Interviewer: The target is an MbcA/ParS/Xre antitoxin family protein from Thalassobaculum sp., possibly just one domain: MIAPKPATDDDRARVVTTAVLKAAEALNIGKSALGRILGLSPASVTRLGAGGQLRPGSKSYELALLLLRLYRSLDSIMGGDRALAREWMAAENRALGGRPVDRIASIVGLTEATAHVDAFRARV

The starting binder is a nanobody, numbered sequentially along its chain: QVQLQESGGGLVQAGESLRLSCAASGGTSSIDVMGWFRQAPGKEREFVASIIISLGATYAMDFVKGRFTISRDNSKNTLYLQMNSLKPEDTAVYYCAASLDLVATGRPSEYDYWGQGTQVTVSS

Structure prediction before any mutation:
């Protein structure tokens, strides 16, 4: 067999889709909330879980990258402790003006939360 | 600063199995993705499989799907590639790679650290 070509943007989109679904599970983000975070209909979120994928370059794809960055920063700060990360997501956060899980349902909130946690990660 | 050392290569008969190991050391806490590549004589280096460490999310190319399994031992900071049902076309130098990119997949340019490679030779 001739060696296959390198991974494509489609393969990368598959990785991002799988990763964001697993990150949502790790942070206890339900399908409805994930839809609001990614700007997707409930049907589209269901399709992602059934083997669909985010379209490369779409707004939802970029929001998924931001959510993944948030997850990675939280995971690092919490030492891989999912219970602590879930508690952080659900607890009132004065710097963000609400619970992170609620705040990240808007583009502004997701960007602010990601930047906020990145700042803590960089200091530690 | 990150150092990767592959082992487990060798000469085997078609249909047999091998398990490759990759020990990671140094400043490994910043590594987001680890993966395996291979390069046959006269061919381009090609992506085989990857794992997102914090999520345990894996991706493998179709040409090895069902035969090769990527895994990682979190306690030993070691990446594995279990290669079953080996074929002569699997003959190559196998490289371990690590990336600081949140969603590195199959492009060599996405990987920041590389091992020296281990030769796998499959005779008919």
């Amino acid at each position: 067999m001739i060696a296959p070509k390198p991974a494509t943007d489609d393969d990368r989109a598959r990785v991002v889709t799988t990763a964001v679904l697993k990150a949502a599970e790790a942070l206890n983000i339900g399908k409805s909330a994930l839809g609001r975070i990614l700007g997707l209909s409930p049907a589209s979120v269901t399709r992602l879980g059934a083997g669909g994928q985010l379209r490369p370059g779409s707004k939802s794809y970029e929001l998924a990258l931001l959510l993944l960055r948030l997850y990675r920063s939280l995971d690092s700060i919490m030492g891989g402790d999912r219970a602590l990360a879930r508690e952080w997501m659900a607890a009132e956060n004065r710097a963000l003006g609400g619970r992170p899980v609620d705040r990240i349902a808007s583009i502004v909130g997701l960007t602010e939360a990601t930047a906020h946690v990145d700042a803590f990660r960089a200091r530690v | 600063q990150v150092q990767l050392q592959e082992s487990g290569g060798g000469l085997v008969q078609a249909g047999e199995s091998l398990r490759l190991s990759c020990a990671a050391s140094g400043g490994t806490s910043s590594i987001d993705v680890m993966g395996w590549f291979r390069q046959a004589p006269g061919k381009e280096r090609e992506f085989v499989a990857s794992i997102i460490i914090s999520l345990g999310a894996t991706y493998a190319m179709d040409f090895v799907k069902g035969r090769f399994t990527i895994s990682r031992d979190n306690s030993k900071n070691t990446l594995y590639l279990q290669m079953n049902s080996l074929k002569p076309e699997d003959t190559a130098v196998y490289y371990c790679a690590a990336s600081l990119d949140l969603v590195a997949t199959g492009r060599p340019s996405e990987y920041d650290y590389w091992g020296q490679g281990t030769q796998v030779t499959v005779s008919s």

Where do they meet?

Designer: Mostly on target helices, where Val15, Val16, Ala19 and Leu65 offer nonpolar surface among charged residues such as Asp11, Arg12, Lys22 and Arg72. The nanobody contributes all three CDR loops. Every structure and binding verdict here comes from computation, not experiment.

Interviewer: What does p.Asp32Ser/p.Gly56Arg do?

Designer: In CDR1, Asp32 forms a salt bridge with target Arg72; Gly56 in CDR2 has no lasting contact. Predicted binding is reduced. Ser32 hydrogen-bonds to Arg72, Arg56 finds no partner, and binder Lys65 comes near target Arg14. That repulsion may contribute, but the replacements' effects cannot be separated.

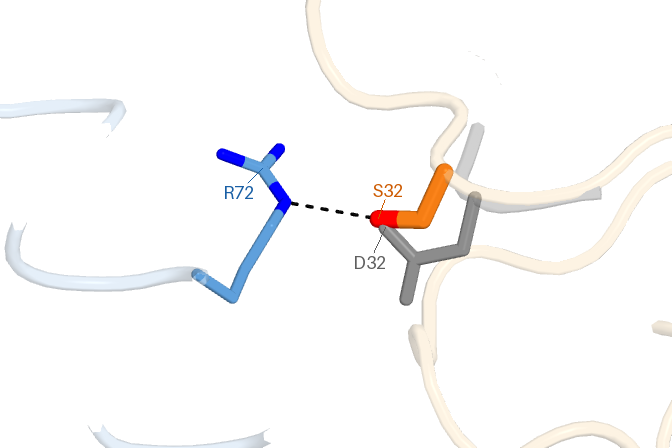
The p.Asp32Ser replacement beside target Arg72, with the old side chain gray, the new one orange and target residues blue. Dashes in these pictures mark polar contacts in a single prediction; the text counts only contacts that most of the models share.

Interviewer: And p.Asp32Asn/p.Ala104Leu?

Designer: Asp32 again gives up its charge, while Ala104 in CDR3 has no steady partner. This candidate ranks far worse, with no reliable docking arrangement. Leucine might crowd the loop, though that is a guess.

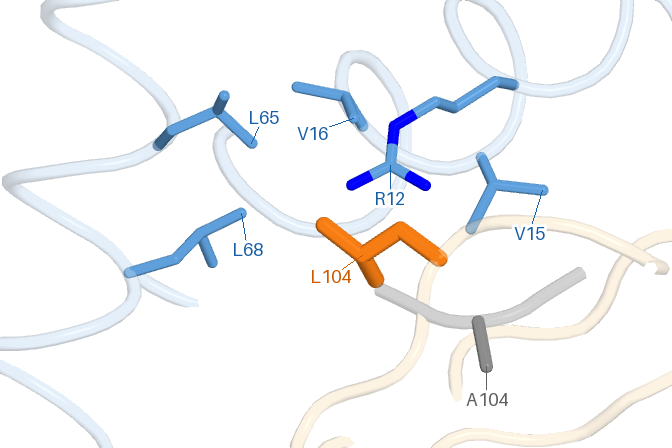
The p.Ala104Leu replacement with target Arg12, Val15, Val16, Leu65 and Leu68.

Interviewer: What about p.Ala57Asp/p.Gly106Leu?

Designer: Ala57 in CDR2 rests against target Lys22, and Gly106 in CDR3 grazes target Ala7. Predicted binding is much stronger, making this the running best. Asp57 forms a salt bridge with Lys22 and a hydrogen bond to target Thr18, while Leu106 lies against target Asp11 and Arg12. Both charge pairing and added packing plausibly help.

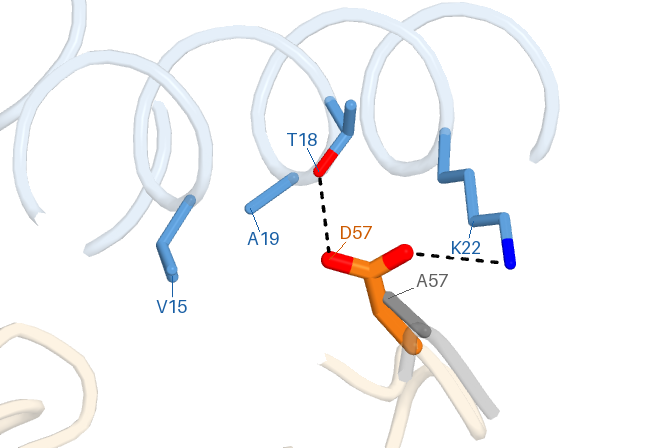
The p.Ala57Asp replacement with target Val15, Thr18, Ala19 and Lys22.

Interviewer: From there, how does p.Tyr59Lys/p.Val103Pro fare?

Designer: Tyr59 in CDR2 hydrogen-bonds to target Asp11 and also lies against Arg14 and Val15. Val103 in CDR3 touches target Leu65 and makes a backbone hydrogen bond to Arg12. The modelled interface deteriorates sharply, leaving no dependable pose. Lysine lacks tyrosine's flat ring and proline constrains the backbone, so either could be responsible.

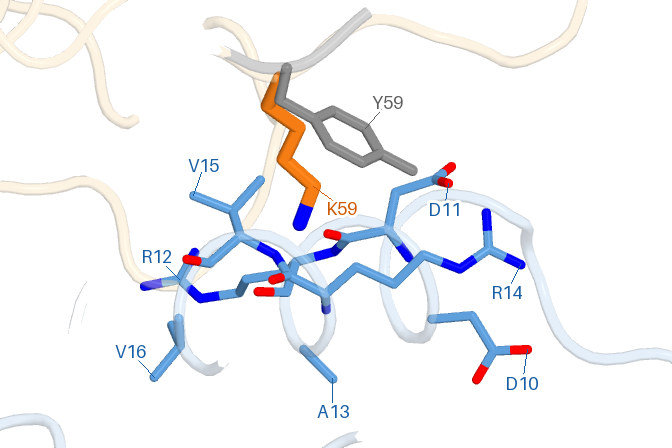
The p.Tyr59Lys replacement, overlaid on the earlier pose, with target residues Asp10 through Val16.

Interviewer: Consider p.Asp32Glu/p.Leu55Arg.

Designer: Asp32 pairs with target Arg72, and Leu55 in CDR2 nestles among target Ala19, Lys22, Ala23 and Tyr71. The combination is computed to be strongly unfavorable, and its placement is uncertain. Glutamate preserves the charge, so I suspect the arginine, which would bring a positive group to a largely nonpolar patch beside Lys22.

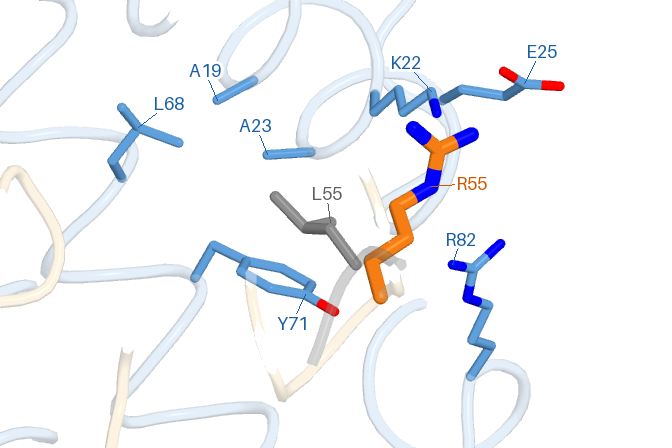
The p.Leu55Arg replacement, overlaid on the earlier pose, with target residues including Ala19, Lys22, Ala23 and Tyr71.

Interviewer: What happens with p.Asp32Asn/p.Asp57Ala?

Designer: These aspartates pair with target Arg72 and Lys22, respectively, and Asp57 also bonds to Thr18. Predicted binding is weaker. Asn32 hydrogen-bonds to Arg72, but Ala57 merely touches Lys22. That fits a useful role for Asp57, without isolating it. Because Asn32 docks here, Leu104 becomes the likelier cause of the earlier lost pose.

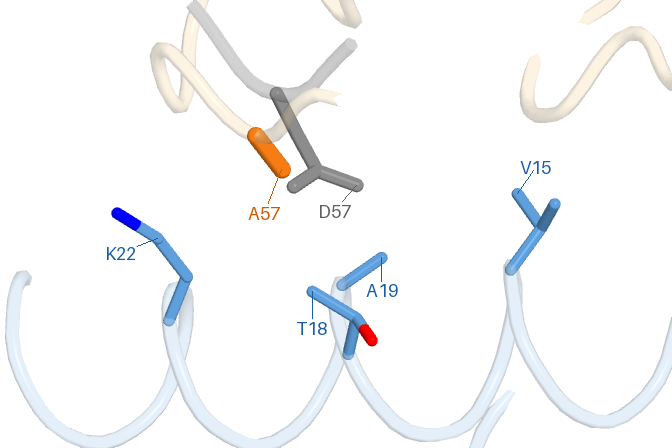
The p.Asp57Ala replacement with target Val15, Thr18, Ala19 and Lys22.

Interviewer: And p.Thr105Ala/p.Leu106Phe, both in CDR3?

Designer: Thr105 brushes target Arg12, while Leu106 sits against Asp11 and Arg12. The candidate ranks worse. Ala105 has no stable contact, but Phe106 additionally reaches target Ala7 and Val15. Binder Ala104 now touches Val15 and makes a backbone hydrogen bond to Arg12, while Asp57 loses Thr18. These contacts do not clearly explain the decline.

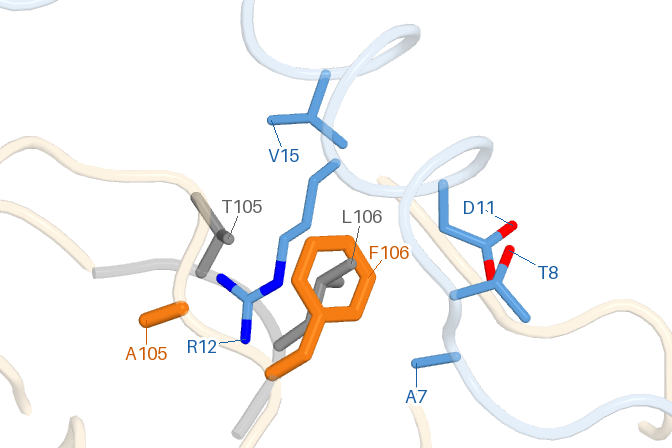
The p.Thr105Ala/p.Leu106Phe replacements with target Ala7, Thr8, Asp11, Arg12 and Val15.

Interviewer: How about p.Thr105Ala/p.Arg107Thr?

Designer: Thr105 has that light contact with target Arg12, and Arg107, also in CDR3, forms a salt bridge with target Asp9. Predicted binding is improved, so both replacements enter the running best. Ala105 has no steady partner and Thr107 just skims Arg12, but Ala104 again gains its Arg12 bond and Val15 contact. Both Ala105 candidates show this, suggesting that alanine lets the loop resettle. Removing a positive charge near Arg12 may also outweigh the lost bridge.

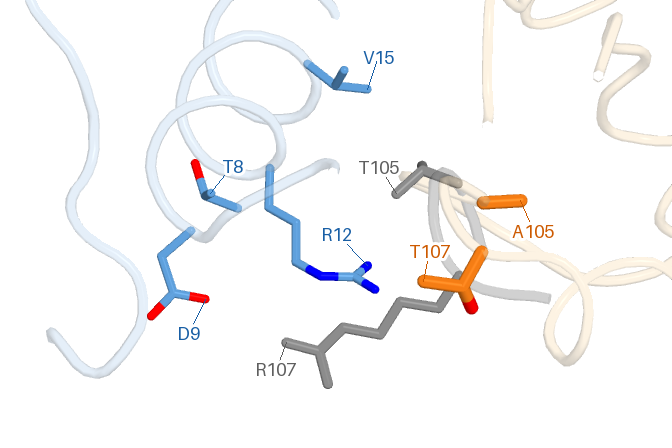
The p.Thr105Ala/p.Arg107Thr replacements with target Thr8, Asp9, Arg12 and Val15.

Interviewer: What comes of p.Asp32Glu/p.Leu106Phe?

Designer: Asp32 now bridges target Arg72 and Arg121, and Leu106 touches target Ala7, Asp11 and Arg12. Predicted binding is essentially unchanged, and the running best stays. Glu32 keeps only Arg72, while Phe106 adds Val15. Elsewhere, binder Asp57 loses its bond to Thr18, Asp62 its bridge to Arg14, and Leu102 its contact with Arg72. Gains and losses may cancel.

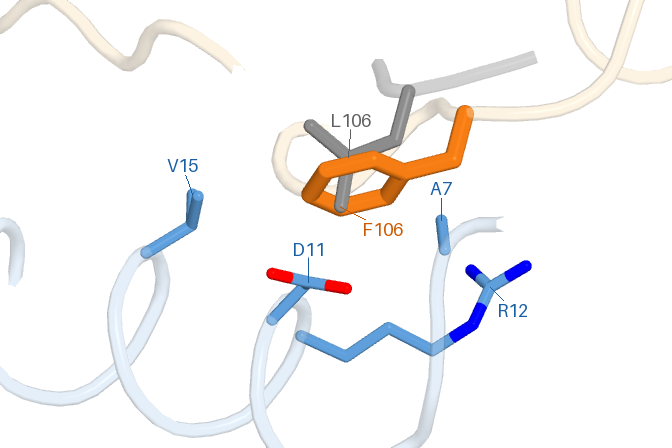
The p.Leu106Phe replacement with target Ala7, Asp11, Arg12 and Val15.

Interviewer: And p.Ile52Tyr/p.Val103Met?

Designer: Ile52 in CDR2 only just reaches target Val15 and Ala19; Val103 contacts target Leu65 and Leu68. The modelled interface deteriorates. Tyr52 settles against Val15 and Ala19, and Leu106 gains Val15, but Met103 loses Leu68. Binder Ser54 also loses its backbone hydrogen bond to Tyr71, and Asp57 its bridge to Lys22. Those losses may outweigh the added packing.

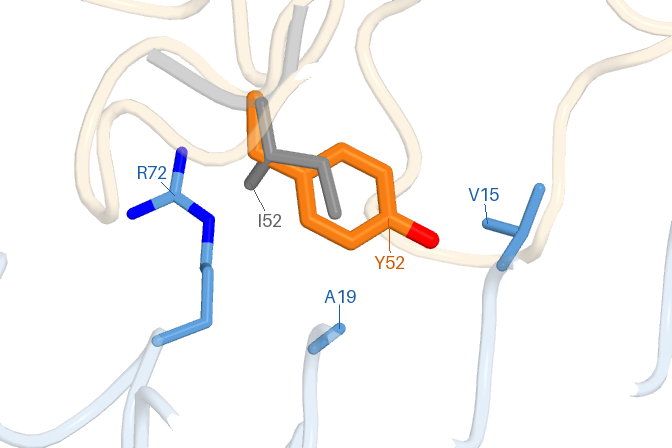
The p.Ile52Tyr replacement with target Val15, Ala19 and Arg72.

Interviewer: What about p.Leu55Ile/p.Tyr59Glu?

Designer: Leu55 occupies the target patch between Ala19 and Tyr71, while Tyr59 covers Val15 and hydrogen-bonds to both Asp11 and Arg14. Predicted binding is far weaker, with no convincing pose. Glutamate removes the ring and could repel Asp11. Isoleucine, branching closer to the backbone, may also fit poorly.

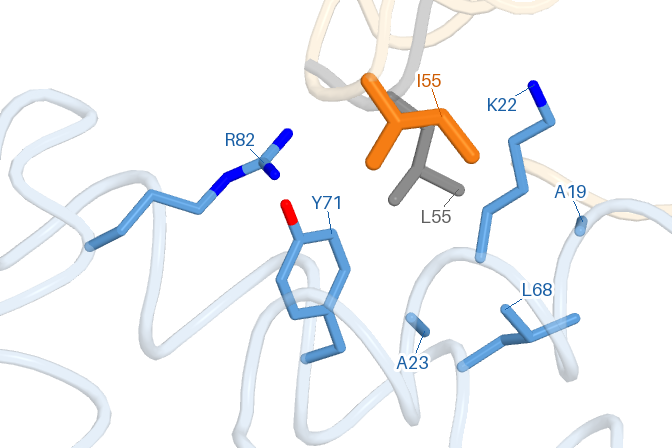
The p.Leu55Ile replacement with target Ala19, Lys22, Ala23, Leu68, Tyr71 and Arg82.

Interviewer: How does p.Asp32Gly/p.Leu102Arg compare?

Designer: Asp32 pairs with target Arg72 and Arg121, and Leu102 in CDR3 leans on Arg72. The candidate ranks about level and is not carried forward. Both new residues scarcely reach Arg72, but binder Ser30 gains a backbone hydrogen bond to it, and Leu106 picks up Val15. These may compensate; the Asp32 salt bridges appear dispensable here.

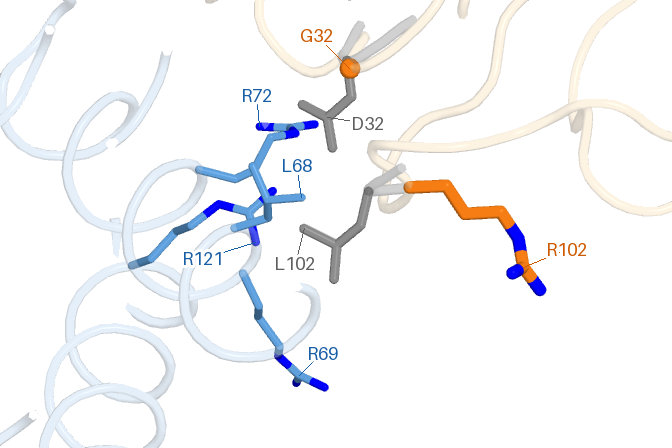
The p.Asp32Gly/p.Leu102Arg replacements with target Leu68, Arg69, Arg72 and Arg121.

Interviewer: And p.Ile52Phe/p.Asp101Glu?

Designer: Ile52 lightly contacts target Val15 and Ala19, and Asp101 in CDR3 grazes Arg72. The modelled interface improves, giving a new running best. Phe52 packs against Val15 and Ala19, while Glu101 has no persistent contact. Ser54 trades its Tyr71 bond for one to target Asp75 and touches Arg72. The ring probably fills spare space. Tyr52 packs similarly, so its candidate's decline could reflect the hydroxyl or the accompanying Met103.

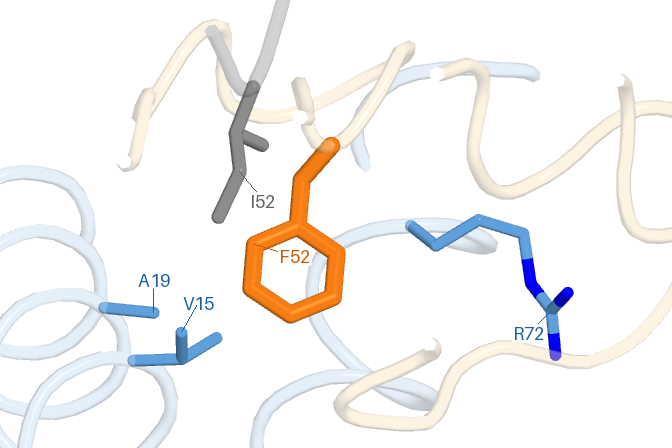
The p.Ile52Phe replacement with target Val15, Ala19 and Arg72.

Interviewer: What does p.Ser54Asn/p.Glu110Tyr do?

Designer: Ser54 in CDR2 has those contacts with target Asp75 and Arg72, and Glu110 in CDR3 forms a salt bridge with target Arg12. The pair is computed to be highly unfavorable, and no trustworthy pose emerges. Tyrosine cannot supply the negative charge, and asparagine may be too large for serine's place.

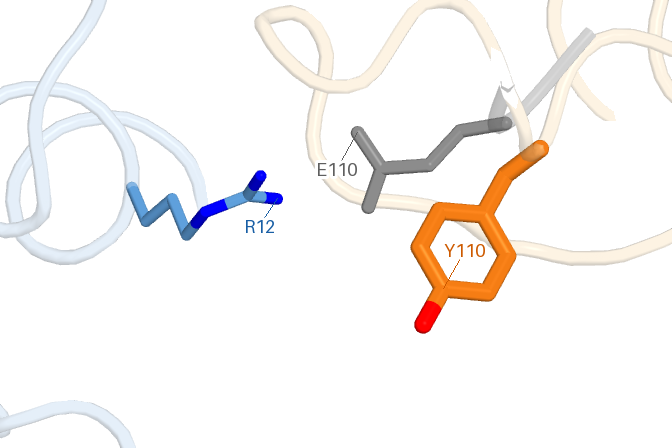
The p.Glu110Tyr replacement, overlaid on the earlier pose, with target Arg12.

Interviewer: And p.Leu55Ile/p.Tyr59Arg?

Designer: Leu55 still contacts target Ala19, Lys22, Ala23 and Tyr71, and Tyr59 contacts Asp11, Arg14 and Val15. Predicted binding is greatly reduced, without a credible pose. Either charge at position 59 accompanies steep declines, suggesting that tyrosine's ring and hydroxyl matter, although it is never replaced alone.

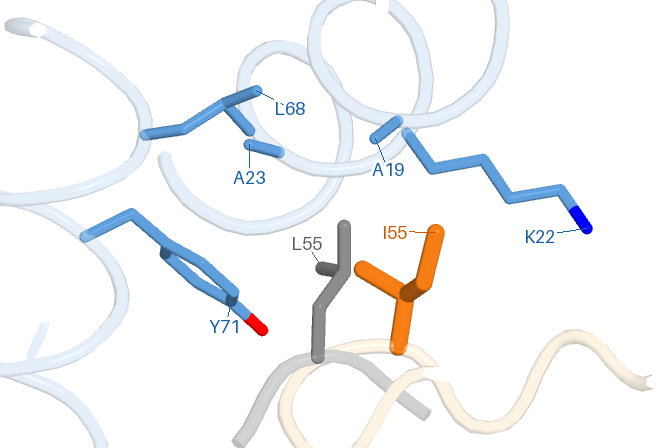
The p.Leu55Ile replacement with target Ala19, Lys22, Ala23, Leu68 and Tyr71.

Interviewer: Which design comes out best overall?

Designer: The one carrying p.Ile52Phe/p.Ala57Asp/p.Asp101Glu/p.Thr105Ala/p.Gly106Leu/p.Arg107Thr. It ranks far better than the start, with a confidently modelled interface: QVQLQESGGGLVQAGESLRLSCAASGGTSSIDVMGWFRQAPGKEREFVASIFISLGDTYAMDFVKGRFTISRDNSKNTLYLQMNSLKPEDTAVYYCAASLELVAALTPSEYDYWGQGTQVTVSS

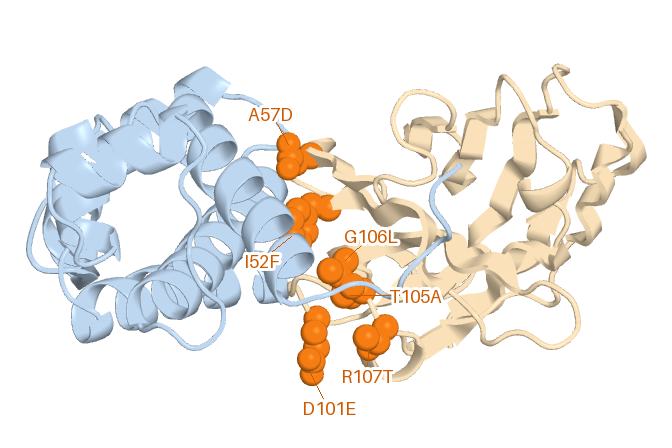
The whole final complex, with the target pale blue, the binder pale orange and side chains that differ from the start as orange spheres.

Interviewer: What does this target want from a binder?

Designer: The predictions favor nonpolar packing with well-placed polar partners. In CDR2, that means Phe52 over target Val15 and Ala19, Leu55 against Ala23 and Tyr71, and Tyr59 bonding to Asp11 and Arg14. Small, polar Ser54 meets Asp75, and acidic Asp57 sits beside Lys22, although its salt bridge is absent from the final model.

In CDR3, they favor small residues at 104 and 105, leucine at 106, a neutral 107 and acidic Glu110, gathered around target Arg12. Binder Leu102 covers Leu68, Arg69 and Arg72, and Asp32 pairs with Arg72, though both seem negotiable.

They argue against charges at 55 or 59, isoleucine at 55, proline at 103, bulk at 104 and changing Ser54 and Glu110 together. Since every replacement comes paired with another, each position's preference remains an inference.